Q: The target is a DUF2795 domain-containing protein from Haloferacales: MSERVKLSRVESTFERLDYPVTRDDAAAEFADVTLLLANGEANLGELVSELGSDAFHGPDELFDELQNVLPVEAVGEPGQSDGDA

The starting binder is a nanobody, numbered sequentially along its chain: QVQLQESGGGLVQAGGSLRLSCTTSGFTDSKKFMSWFRQAPGEEREFVGAIFFNVGYKYYADSVKGRFTISRDNAKNTFYLQMNSLKTEDTAVYYCAANGAYTVAISNESQYDYWGQGTQVTVSS

This is the structural model for those sequences.
């Protein structure tokens, strides 16, 4: 692992892609990137490969979908669930 | 049938290392999360750590963070718990657990439907 990125910086990290981008191409770009989360870490490329959409039109769309697959421990404190969507 | 099988438990001196294995089979869908729990005699079962199966996201209890590492091997049907700098308070039966769907709270044992039989780890001083 040669690059480590905080969750707070990952949307800006997604700006390095040329949009629109396929899920597979986005995953390949981040194969050697470690995402640092509140209580752990993930391979960013593998996380992108788990997303539902086949392609993304901007860094904001990619970031929104990434957050949808993370458990509460990874994004915030356990038990914070009121008002979430 | 879904099966989880732990191995690698044993007796080890404090300060030593041990690697546990958990082999899974029989899942019809992709595993989403794999976790390790442990239970000492007279204690409640305690979360140790979890891995998001395909993603590799790892989450550890504070008591083991920095000392224990979860990994998967190239076969992807086996997950490991590498335990370093072992302490006598790490003595417990260690269980692997799995869920085939997304888990809202990965440290909560009620989120896991499948469990192994457990393997004993004993750390002597």
């Amino acid at each position: 692992m040669s690059e480590r990125v905080k969750l707070s910086r990952v949307e800006s990290t997604f700006e390095r892609l040329d949009y629109p981008v396929t899920r597979d191409d986005a995953a390949a770009e981040f194969a050697d990137v470690t995402l640092l989360l509140a209580n752990g870490e993930a391979n960013l490329g593998e996380l992108v490969s788990e997303l539902g959409s086949d392609a993304f039109h901007g860094p904001d769309e990619l970031f929104d979908e990434l957050q949808n697959v993370l458990p509460v421990e990874a994004v915030g404190e356990p038990g914070q669930s009121d008002g979430d969507a | 049938q879904v099966q989880l099988q732990e191995s690698g438990g044993g007796l080890v001196q404090a300060g030593g290392s041990l690697r546990l294995s958990c082999t899974t089979s029989g899942f019809t869908d992709s595993k989403k999360f794999m976790s390790w729990f442990r239970q000492a005699p007279g204690e409640e079962r305690e979360f140790v750590g979890a891995i998001f199966f395909n993603v590799g996201y790892k989450y550890y209890a504070d008591s083991v963070k920095g000392r224990f590492t979860i990994s998967r091997d190239n076969a992807k049907n086996t997950f490991y718990l590498q335990m370093n700098s072992l302490k006598t308070e790490d003595t417990a039966v260690y269980y692997c657990a799995a869920n085939g769907a997304y888990t809202v709270a990965i440290s909560n044992e009620s989120q896991y439907d499948y469990w192994g039989q457990g393997t004993q780890v004993t750390v002597s001083s």

A: All structures and mutation effects here are computed predictions, not measurements.

Q: The binder's Gly56, in CDR2, has no steady target contact. How does Gly56Pro alter the interaction?

A: The predicted interaction is greatly diminished, and no reliable pose emerges. Proline may forbid a backbone shape that glycine allows.

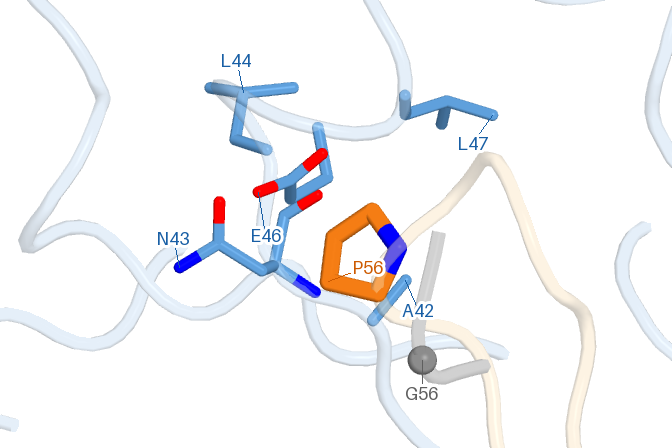
Gly56Pro overlaid on the earlier pose, with the old residue gray, the new one orange, and target residues including Ala42, Asn43 and Glu46 blue. The close-ups each come from a single predicted structure, whose polar contacts are dashed; the description keeps to bonds found in a majority of the models.

Q: Is Gly56Arg, at the same position, a gain or a loss for binding?

A: Seemingly a large loss, with no dependable modelled complex. Since flexible arginine also fails, the loop probably needs glycine's small size or backbone freedom.

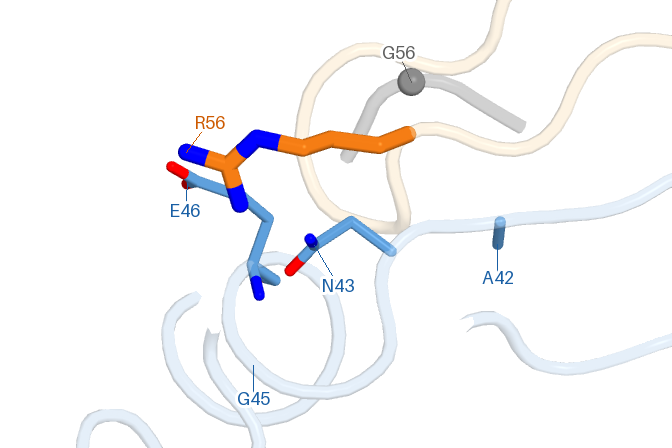
Gly56Arg overlaid on the earlier pose, near target Ala42, Asn43, Gly45 and Glu46.

Q: In CDR3, Thr103 only grazes the target's Pro71. Is Thr103Leu favourable or unfavourable?

A: Strongly unfavourable in the prediction. The binder has no clear placement, perhaps because leucine needs more room than this spot offers.

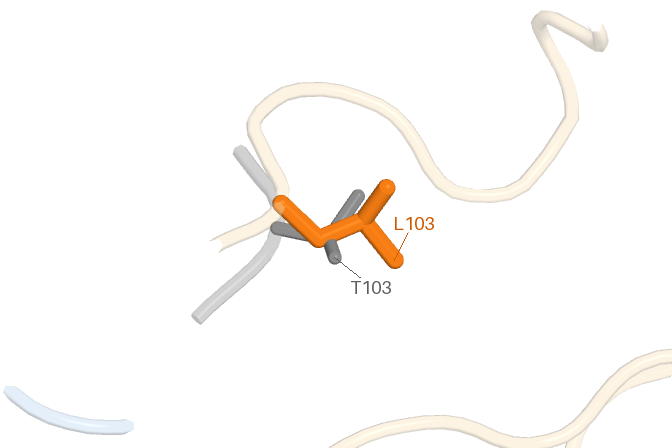
Thr103Leu overlaid on the earlier pose, with no target residue near enough to draw.

Q: Asn54 in CDR2 hydrogen-bonds to the target's Glu50. Does Asn54Arg cost any binding?

A: Yes, much of the predicted binding is lost, and the pose is uncertain. Arginine could complement glutamate's charge, but may be too long to fit here.

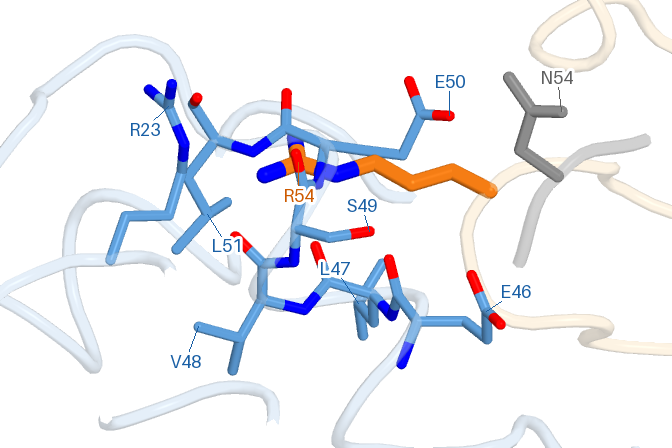
Asn54Arg overlaid on the earlier pose, with target residues including Glu46, Leu47 and Glu50.

Q: True or false: Asn54Ala, which removes that same amide, binds less tightly than the running best.

A: True, it is predicted to bind far less tightly, with no settled pose. Both replacements suggest that a short polar side chain suits this version of the loop.

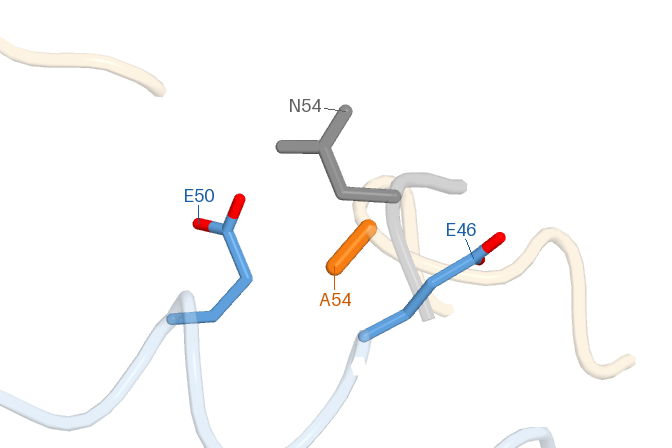
Asn54Ala beside target Glu46 and Glu50.

Q: Tyr57 in CDR2 rests against the target's Leu37, Gly40 and Ala74. What does Tyr57Ile do to the interaction?

A: It sharply weakens the modelled interaction, leaving no trustworthy pose. Isoleucine is hydrophobic, but probably cannot cover the surface that a flat ring spans.

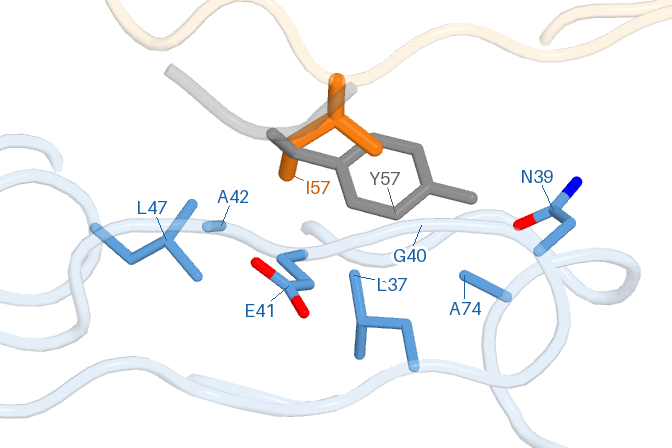
Tyr57Ile among target residues including Leu37, Gly40 and Ala74.

Q: Val55 in CDR2 sits against Leu47 and Glu50 on a target helix. Is Val55Lys a gain or a loss?

A: A heavy predicted loss, without a convincing complex. A long, charged side chain is likely a poor match for a snug site beside leucine.

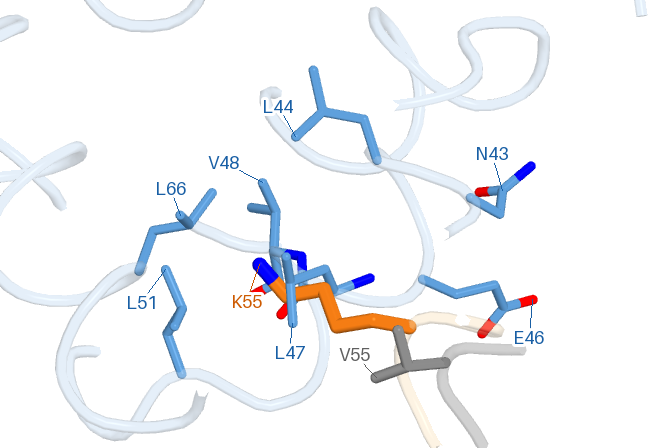
Val55Lys overlaid on the earlier pose, with target residues including Asn43, Glu46 and Leu47.

Q: Lys58 in CDR2 brushes the target's Asn39 and Gly40. Is Lys58Thr favourable for binding?

A: Unfavourable, though the computed drop is smaller than the previous ones. The pose is uncertain, and such light contacts do not explain the loss. The starting design remains the running best.

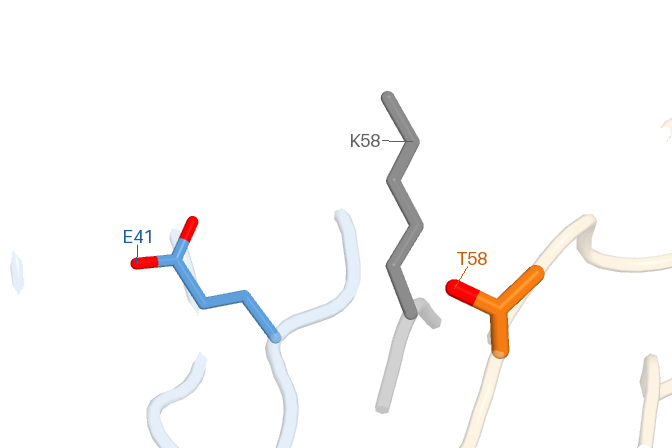
Lys58Thr near target Glu41.

Q: Ala105 in CDR3 lightly contacts the target's Val72 and Glu73. Does Ala105Ser cost anything?

A: No, it gains predicted binding and is carried forward. Serine hydrogen-bonds to Glu73, plausibly anchoring the loop with little added bulk. Elsewhere, binder Phe52 meets target Leu47, binder Tyr57 bonds to the Glu73 backbone, and binder Val55 trades target Glu50 for Ala42.

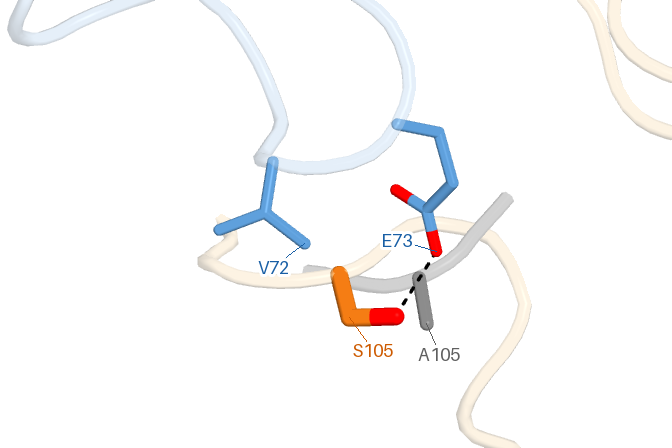
Ala105Ser beside target Val72 and Glu73.

Q: The binder's Thr103 still just skims target Pro71. True or false: Thr103Gly binds less tightly than the running best.

A: False; it is predicted to bind more tightly, and joins Ala105Ser. Glycine lightly touches target Asn68, Val69, Leu70 and Val72. Binder Tyr57 gains contact with target Glu41 and Pro71, while binder Lys32 loses its salt bridge to target Glu50. Removing the side chain may let CDR3 settle closer.

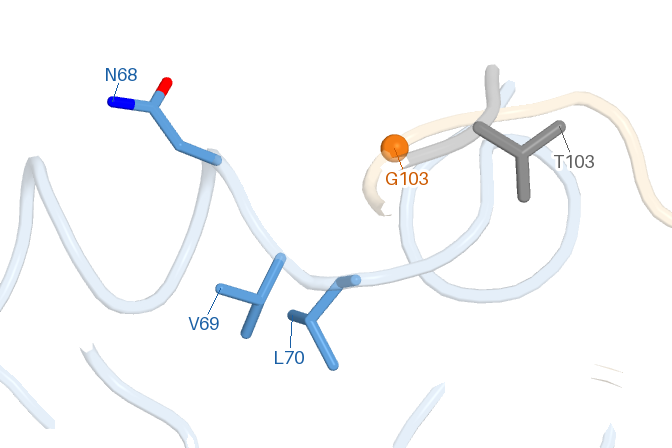
Thr103Gly beside target Asn68, Val69 and Leu70.

Q: In this running best, Val55 contacts the target's Ala42, Glu46, Leu47 and Glu50. How does Val55His change the interaction?

A: The computed interaction is much diminished, with no well-defined pose. Histidine's ring is probably too bulky and polar for valine's niche.

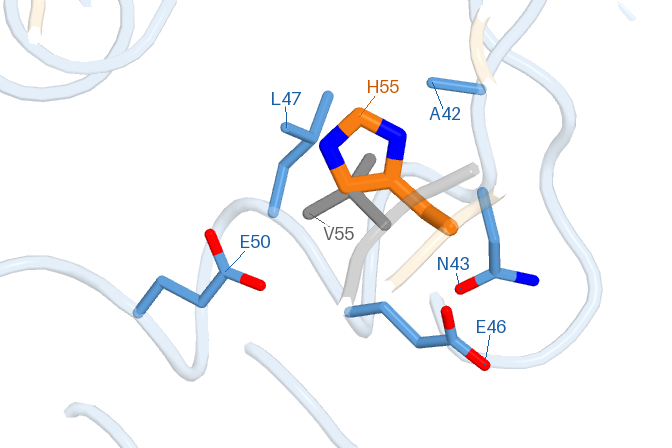
Val55His among target Ala42, Asn43, Glu46, Leu47 and Glu50.

Q: Is Val55Thr, at that same site, a gain or a loss?

A: A large loss, as modelled. Threonine keeps only target Glu46 and Leu47, and binder Tyr57 loses a hydrogen bond to the backbone of target Ala38. Threonine nearly matches valine's shape, so the hydrophobic character of the replaced methyl seems to matter.

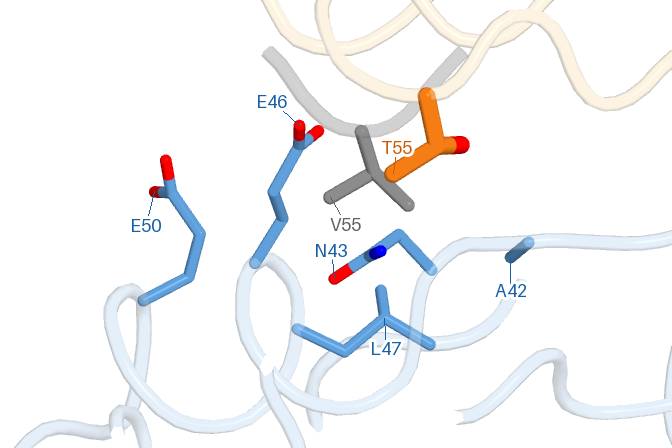
Val55Thr among target Ala42, Asn43, Glu46, Leu47 and Glu50.

Q: The binder's Gly103 grazes target Asn68, Val69, Leu70 and Val72. Is Gly103Phe favourable or unfavourable?

A: Predicted to be very unfavourable. Phenylalanine finds no steady contact, and binder Tyr57 loses target Glu41, although binder Lys32 regains its salt bridge with target Glu50. As with leucine, bulk here probably holds the loop away.

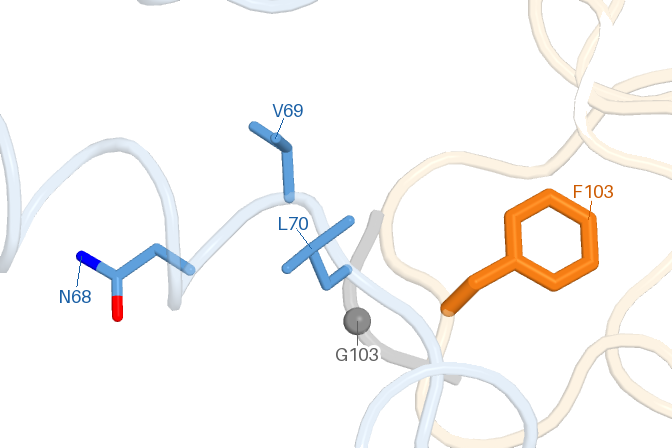
Gly103Phe near target Asn68, Val69 and Leu70.

Q: The binder's Tyr57 now lies against target Leu37, Gly40, Glu41, Pro71 and Ala74, and hydrogen-bonds to the Ala38 backbone. Does Tyr57Gln cost binding?

A: Yes, predicted binding falls steeply, and no reliable pose remains. Glutamine can form hydrogen bonds but, like isoleucine, lacks the aromatic face this patch appears to need.

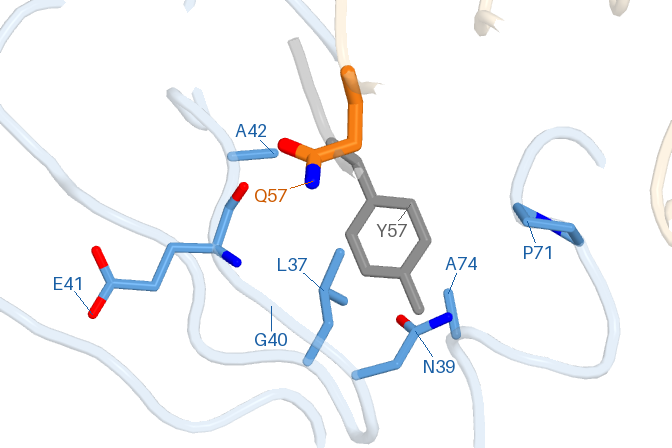
Tyr57Gln among target residues including Leu37, Gly40, Pro71 and Ala74.

Q: Phe52 in CDR2 presses against the target's Leu47, Glu50 and Pro71. True or false: Phe52Trp binds less tightly than the running best.

A: False; tighter binding is predicted, and the mutation is kept. Tryptophan covers target Leu47, Val69, Leu70 and Pro71 and hydrogen-bonds to Glu50, which loses its bond to binder Asn54. New backbone hydrogen bonds join binder Val55 to target Asn43, and binder Gly103 to target Val69. The larger ring likely fills the hydrophobic patch better, while its NH takes over Asn54's role.

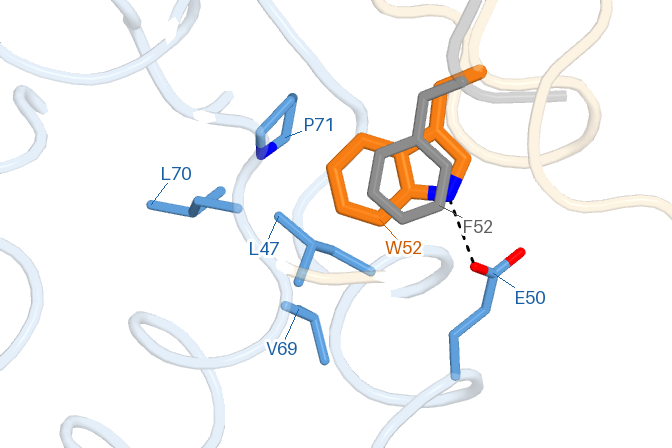
Phe52Trp among target Leu47, Glu50, Val69, Leu70 and Pro71.

Q: Lys31 in CDR1 makes no lasting target contact. How does Lys31Ile affect the interaction?

A: It leaves the predicted interaction essentially unaltered and is not kept. Isoleucine makes no steady contact either, so the position probably lies outside the interface.

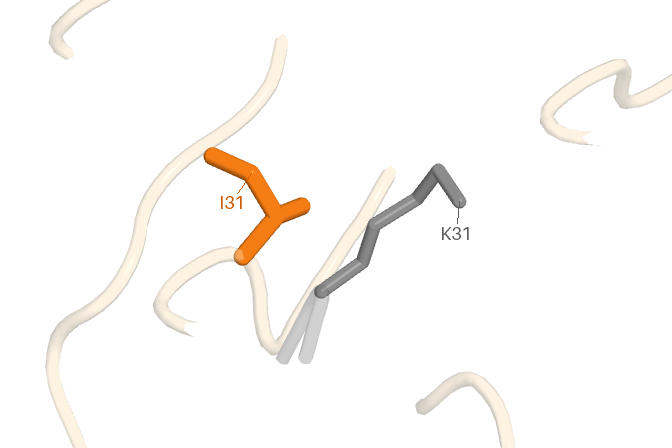
Lys31Ile, with no target residue near enough to draw.

Q: The binder's Val55 now nestles against target Ala42, Glu46 and Leu47, with its backbone bonded to Asn43. Is Val55Asn a gain or a loss?

A: Seemingly a large loss, with no credible modelled pose. Like lysine, histidine and threonine, asparagine brings polarity to a site that appears to prefer a compact hydrophobic group.

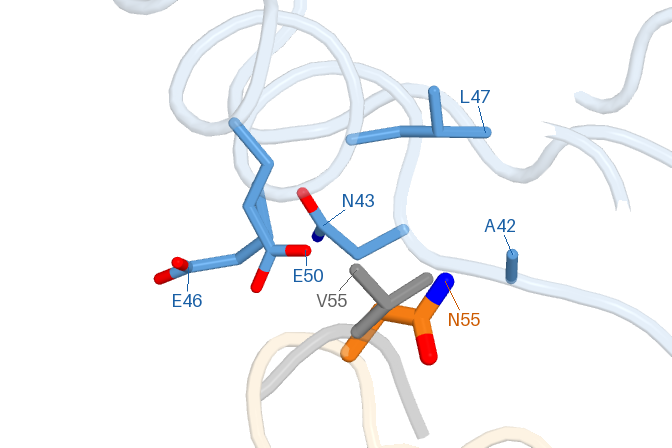
Val55Asn overlaid on the earlier pose, with target residues including Ala42, Asn43 and Leu47.

Q: Which variant ranks best overall?

A: Phe52Trp/Thr103Gly/Ala105Ser, predicted to bind far better than the start: QVQLQESGGGLVQAGGSLRLSCTTSGFTDSKKFMSWFRQAPGEEREFVGAIWFNVGYKYYADSVKGRFTISRDNAKNTFYLQMNSLKTEDTAVYYCAANGAYGVSISNESQYDYWGQGTQVTVSS

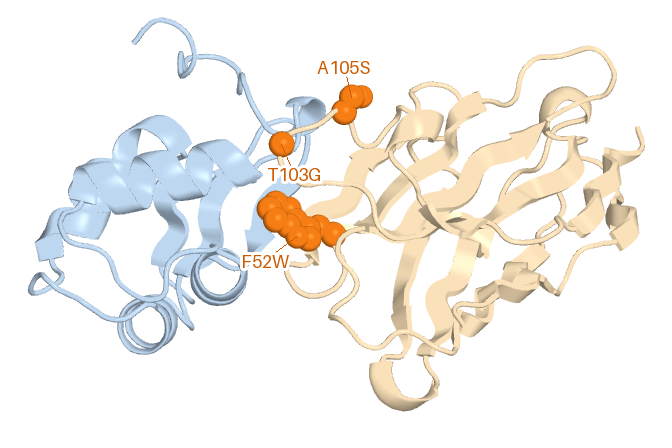
The whole final complex, with the target pale blue, the binder pale orange, and Phe52Trp/Thr103Gly/Ala105Ser as orange spheres.

Q: What does this target want from a binder?

A: In CDR2, the predictions favour tryptophan at 52 to span target Leu47 and Pro71 and bond to Glu50. They favour valine at 55 against target Ala42 and Leu47, and tyrosine at 57 across target Leu37, Gly40 and Ala74.

In CDR3, they favour glycine at 103, whose backbone pairs with target Val69 alongside the bond from binder Val104 to target Val72. Serine at 105 adds a small hydrogen-bond donor for target Glu73, which binder Ile106 and Ser107 also hold.

On the binder, the predictions argue against bulk at 103, polar residues at 55, losing the ring at 57, and replacing Gly56. Asn54 and Lys58 also look best retained, although their replacements are compared only in the starting design.